The binder covered a two-part surface on a carrier domain-containing protein from Eubacteriales: a largely nonpolar patch between the first and last helices, and an acidic stretch leading into the last helix. The binder was an antibody Fv, numbered here sequentially along each chain. All structures and binding effects below were predicted by a model, and none was measured.

Target: MEKEQIVTKLTEVIHDVLPELDEVDMHANMVNEYGVNSVSLIRLLVAAESKFDISFTDYELALSDYDSFSDIAAVIAEKLA

Starting design: VH: QVQLVQSGPEVKKPGTSMKISCKASGFSLTNYYVQWVRQARGQRLEWIGWILFRFGFDNYAQKFQERVTITRDMSTSTAYMELSSLRSEDTAVYYCAANTRPGRAFDYWGQGTLVTVSS VL: DIQMTQSPSSLSASVGDRVTITCRASQSVYNRLNWYQQKPGRAPKLLIYAASSLHSGVPSRFSGSGSGTDFTLTISSLQPEDFATYYCQQIRPSRTTFGQGTKLEIK

Structure prediction before any mutation:
């Protein structure tokens, strides 16, 4: 799975979990620009587990470990490799 | 011999751009993050950003986000960092480094590239 | 961003001394704390990763300890080649921060 496919599928997950968002900047700070909190992050990561057929570890569920959706995409890419 | 080899030193005028290369020799960057860090004389190490080499995902420190671009060429095992709109405070030694994930410690470092910005 | 503060900023010690350098994070970094040695004109060299794990090829006189916010690098018996500047680093998947460094000089 290539970068564009990962970004496309993750964008679908973002819109499913955060339907109020329109176009998202993958490099923007999720908390500051989009109001992502620990609850919505967990919902996003759980939805991504299903969408990509992957599993996040307990260490990968902390909001403090992610600034942008691109950070999440990179972790997804690591798990798919 | 396993190493990261960076391009040579540069002298630049304010307002211009610079681009540094970082080439892996003796190993593949495929499963690595390539990190960029700088150090001004007498100052701490300052992180600039990374690229996940195989996939091309990138991330930048907020301070640099508007002026920095990190890219890679998989065919040559080379990463690049370009910094635009240079100022005198951008004078520093620029390092590339590489890490795999867990622990994420920077296992390999390039030799450093001195960039001097002066009018 | 997570601020990393090292103590002391510099120190002088003699060959054979036990040296301790501390690093404090502004918030918990768990065990995601690395230590580097840097000599003048050279790139940093990894010593300790994951707070306490010794990197391959590093002499056993180096050790790391701590978790959460408070971390320590110890050199049990200082050697002439150990004078350098030492940096701690916290690292998250998204970004990283270095301490300001501790310069170790030999008396």

At the start, heavy CDR-H2 lay across the helices, and heavy Y33 hydrogen-bonded to target E78. The light chain faced target D65, D67 and D71. Each candidate was made from the best design so far and compared with it.

## Candidate 1

Light R32N left predicted binding essentially unchanged and was not kept. The arginine's salt bridge with target D65 gave way to asparagine resting against target Y59, which light Y30 also reached. Light R92 picked up a salt bridge with D65, perhaps compensating.

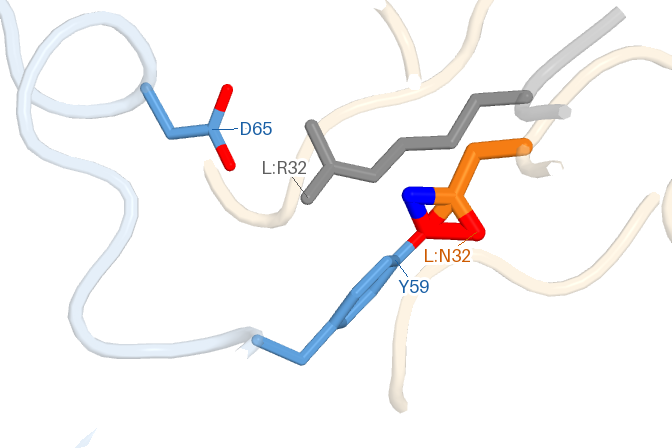
Light R32N near target Y59 and D65, with the old side chain in gray, the new one in orange and target residues in blue. Only one of the repeated predictions is pictured each time, with dashes for its possible hydrogen bonds; the description keeps to bonds found in a majority of the models.

## Candidate 2

Heavy L52S was strongly disfavored by the calculation. Leucine had covered target A74, whereas the serine variant could not be placed reliably on the target. A small polar side chain probably left that nonpolar spot poorly filled.

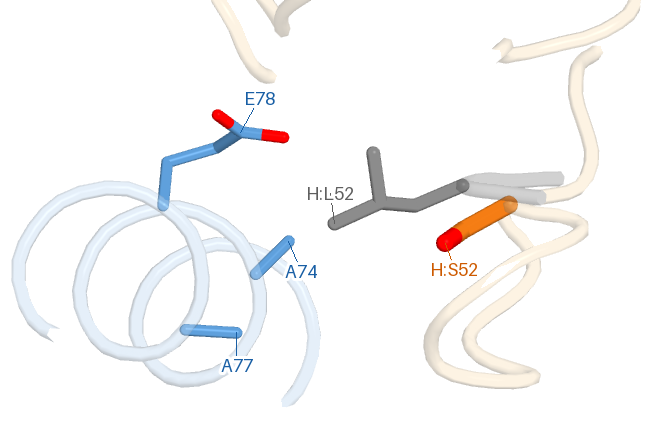
Heavy L52S beside target A74, A77 and E78.

## Candidate 3

Light P93R improved predicted binding and was carried forward. Proline had leaned against target D65. Arginine kept that contact and added a salt bridge with D67, a plausible gain on an acidic surface. Light S94 traded its hydrogen bond to the D65 backbone for one to target D71, while light R92 let go of target S64.

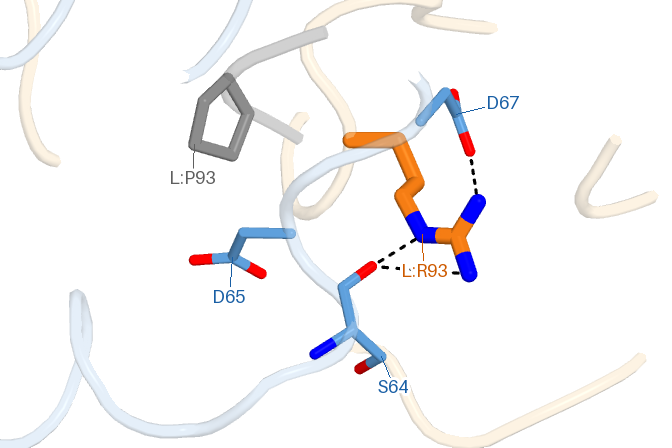
Light P93R with target S64, D65 and D67, the old binder overlaid on the new pose.

## Candidate 4

With heavy D58S, the design was much less likely to bind, by the model. Aspartate had hydrogen-bonded to target H27, and its backbone to H27 and S70. Serine, shorter and uncharged, may have failed to support this arrangement, though the resulting pose was too uncertain to tell.

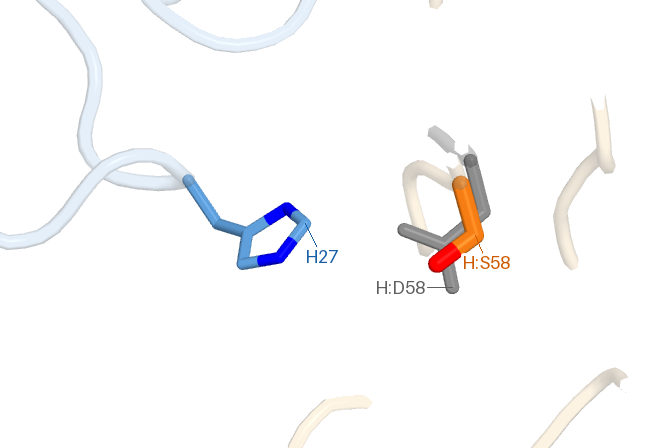
Heavy D58S next to target H27.

## Candidate 5

Heavy G56N + light R93Y + light S94N came out far behind in the prediction. Previously, the heavy G56 backbone had bonded to target K3, light R93 had paired with D67, and light S94 had bonded to D71. No dependable pose remained, and no single mutation could be blamed.

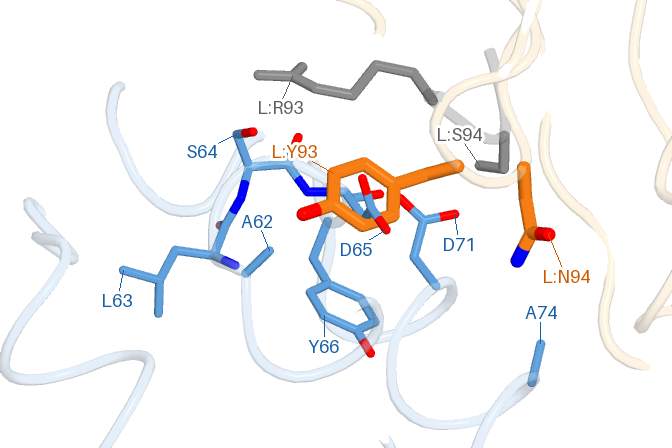
Light R93Y + S94N near target D65, Y66 and D71, overlaid on the earlier design's pose.

## Candidate 6

Heavy N59H was a poorer predicted binder. Histidine preserved asparagine's hydrogen bond to target D71 and added contact with D67 and D71 through its larger side chain. The contacts did not explain the decline.

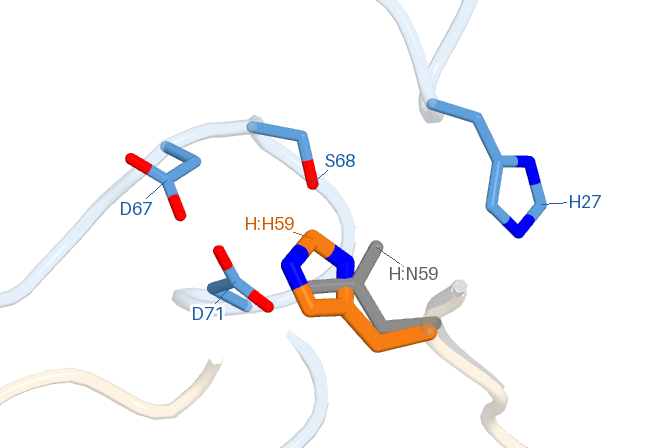
Heavy N59H among target H27, D67, S68 and D71.

## Candidate 7

Predicted binding fell sharply with heavy R54L + F55L + F57H. Heavy R54 had only grazed target A81, but F55 had covered I6, A77 and A81, and F57 had nestled among K3, I6, V7, A73, A74 and A77. The model found no trustworthy placement. Losing both phenyl rings from a nonpolar patch was a plausible, untested cause.

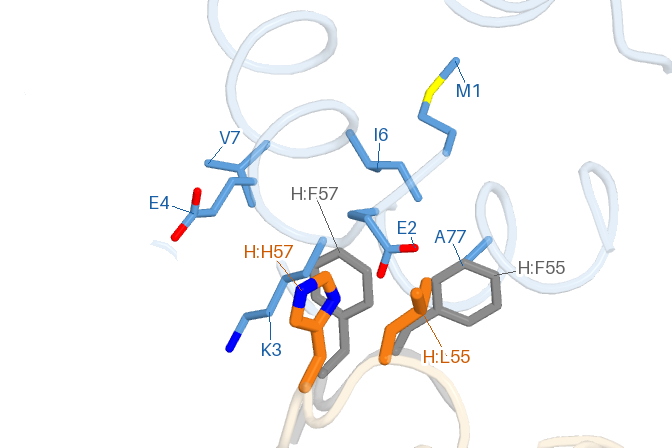
Heavy F55L + F57H near target K3, I6, V7 and A77, overlaid on the earlier design's pose.

## Candidate 8

Light R92T reduced predicted binding. Arginine had formed a salt bridge with target D65, while threonine merely brushed S64 and D65. Salt bridges from light R93 to target D67 and heavy R101 to target E78 also vanished. New contacts from light R93 to V75 and heavy P102 to E78 apparently did not make up for them.

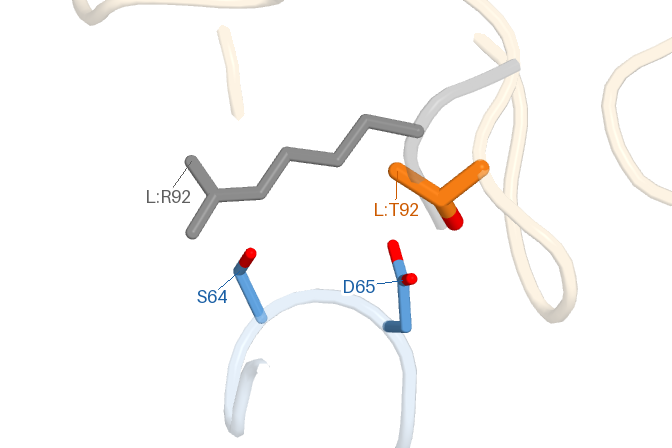
Light R92T beside target S64 and D65.

## Candidate 9

The calculation heavily disfavored heavy L52D + heavy F57V + light R93N. The original residues had covered target A74, filled the patch between the helices and paired with D67, respectively. The variant had no reliable pose. Charge beside an alanine, a smaller hydrophobic side chain and a lost salt bridge could each have contributed.

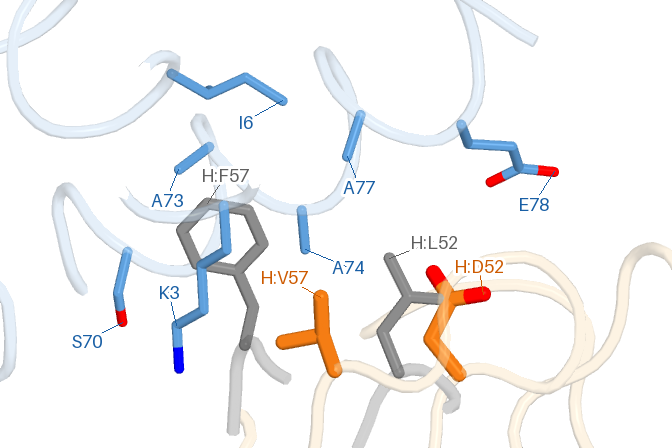
Heavy L52D + F57V facing target I6, A73, A74, A77 and E78.

## Candidate 10

Heavy F57L made a far poorer predicted binder. Phenylalanine had spanned both target helices, from I6 and V7 to A73, A74 and A77, and with leucine the pose became uncertain. Hydrophobicity alone seemed insufficient without the ring's size and flat shape.

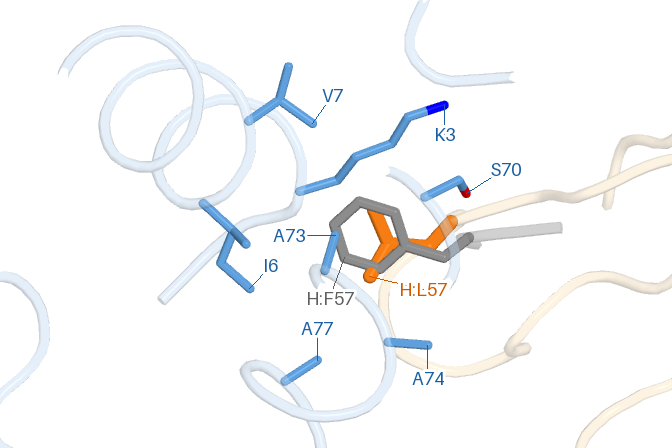
Heavy F57L among target K3, I6, V7, A73, A74 and A77.

## Candidate 11

Heavy N59H + heavy P102G + light R92T came out far ahead in the prediction and became the best design so far. Heavy H59 hydrogen-bonded to target D67 as well as D71. Heavy P102 had made no steady contact, but glycine, which has the backbone NH that proline lacks, bonded to target E78. Light T92 rested against D65 in place of the salt bridge.

Light R93 now paired with target E60 and E78 and touched V75, while heavy D58 lost its bonds to H27 and S70. N59H and R92T had each been disfavored alone, so context mattered. P102G was never tried alone, leaving the credit with the combination.

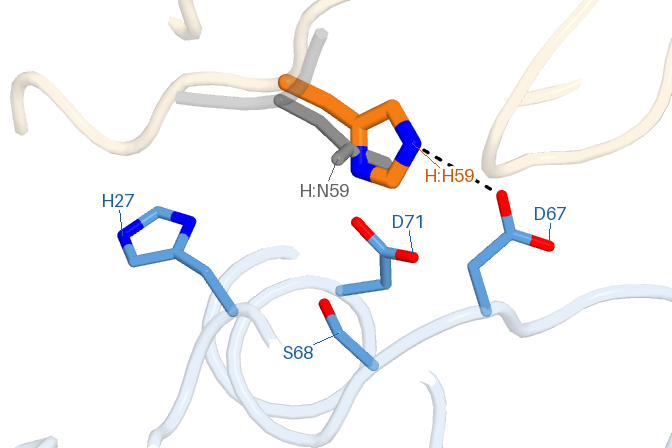
Heavy N59H with target H27, D67, S68 and D71.

## Candidate 12

Heavy F57W greatly reduced predicted binding. Phenylalanine's fit between the target helices gave way to an unresolved pose. Since leucine had also fared badly, the site appeared to select for a particular shape, with tryptophan probably too bulky.

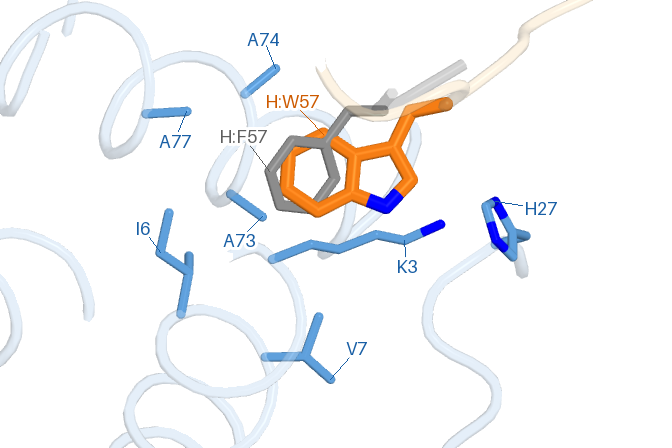
Heavy F57W surrounded by target K3, I6, V7, A73, A74 and A77.

## Candidate 13

By the model, heavy L52I + heavy F57R + light S94T was far less likely to bind. The mutations altered the contact with target A74, put charge into the nonpolar patch, and added a methyl group to a serine that had bonded to D65, D67 and D71. Without a credible pose, their effects could not be separated.

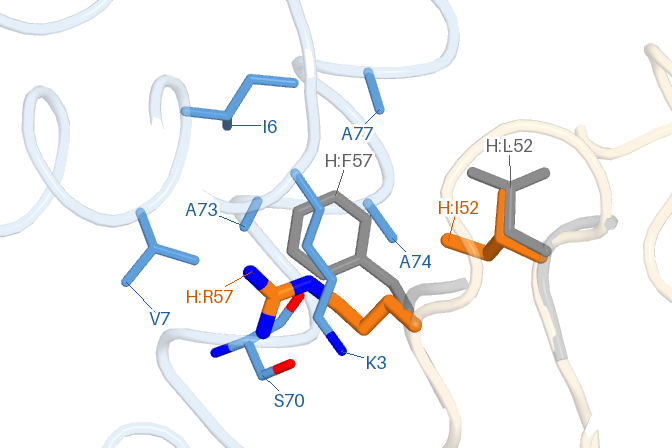
Heavy L52I + F57R near target I6, V7, A74 and A77, overlaid on the earlier design's pose.

## Candidate 14

Predicted binding dropped steeply with heavy Y33S. Tyrosine had lain against target E78 and hydrogen-bonded to it, while serine made no lasting contact, presumably being too short. Heavy L52 gained contact with E78, but heavy G102 lost its bond there, and light S94 lost bonds to the D65 and D67 backbone.

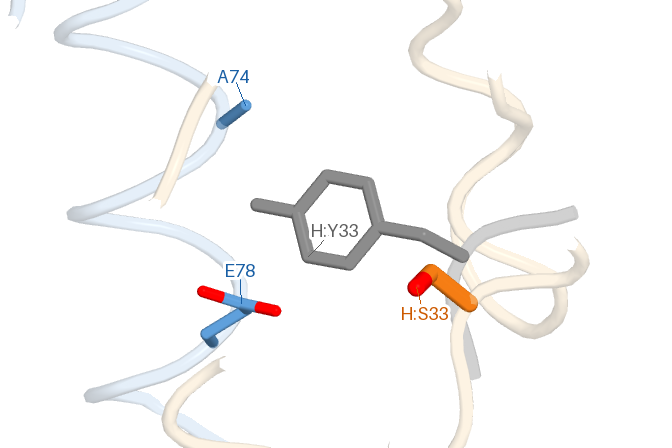
Heavy Y33S near target A74 and E78.

## Candidate 15

Light R93I was favored by the calculation and was kept. Isoleucine gave up the salt bridges with target E60 and E78, retained contact with D65, Y66 and V75, and gained a backbone-to-backbone hydrogen bond with D65. In this setting, a compact nonpolar group against Y66 and V75 seemed worth more than charge pairing.

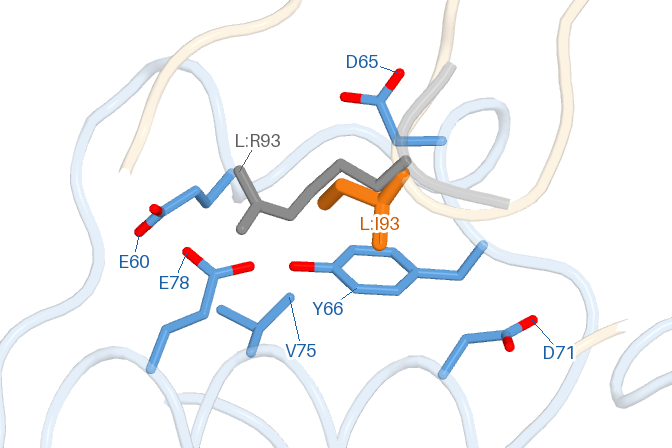
Light R93I among target E60, D65, Y66, V75 and E78.

## Candidate 16

Heavy Y33H + heavy F55K + light S94H fell far behind in the prediction. Heavy H33 kept tyrosine's interactions with target E78, but K55 abandoned I6, A77 and A81 and only skimmed M1 and E2. Light H94 still bonded to the D65 backbone and touched V75, yet lacked serine's bonds to D67 and D71.

The pose shifted, with heavy L52 leaving A74, F57 leaving V7, and D58 replacing G56 as the partner of K3. Both chains lost interactions, so the cause could not be assigned to one mutation.

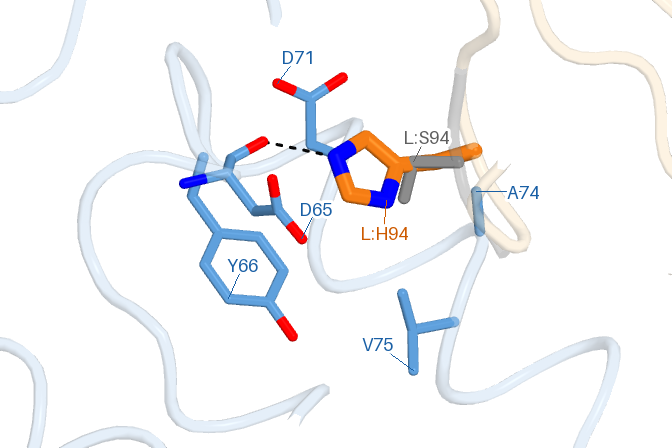
Light S94H with target D65, Y66, D71 and V75, the old binder overlaid on the new pose.

## What the predictions favored

The best design overall was candidate 15, carrying heavy N59H + heavy P102G + light R92T + light P93I relative to the start. It was a far better predicted binder than the starting design, with a confidently modelled interface.

Final design: VH: QVQLVQSGPEVKKPGTSMKISCKASGFSLTNYYVQWVRQARGQRLEWIGWILFRFGFDHYAQKFQERVTITRDMSTSTAYMELSSLRSEDTAVYYCAANTRGGRAFDYWGQGTLVTVSS VL: DIQMTQSPSSLSASVGDRVTITCRASQSVYNRLNWYQQKPGRAPKLLIYAASSLHSGVPSRFSGSGSGTDFTLTISSLQPEDFATYYCQQITISRTTFGQGTKLEIK

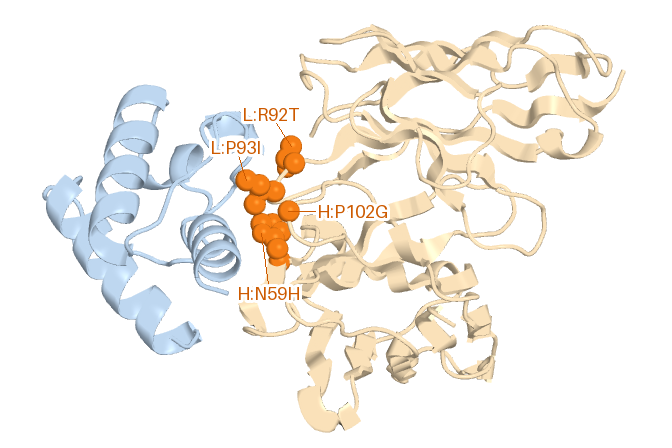
The final complex, with the target in pale blue, the binder in pale orange and side chains that differ from the start as orange spheres.

On the target's helices, the predictions favored close nonpolar coverage: phenylalanine at heavy 57 between I6, V7 and the alanines, leucine at heavy 52 over A74, and tyrosine at heavy 33 reaching E78. Heavy W50 and F55 completed this face, though neither was tested alone.

Along the acidic stretch, the favored design combined hydrogen bonds from heavy H59 and light S94 with salt bridges from light R32 to D65 and light R95 to D67. Isoleucine at light 93 suited Y66 and V75. Heavy H59 and light T92 were favored only together with heavy G102.

The predictions argued against resizing heavy F57, against serine at heavy 33, 52 or 58, and against assuming that more salt bridges would always help on an acidic target.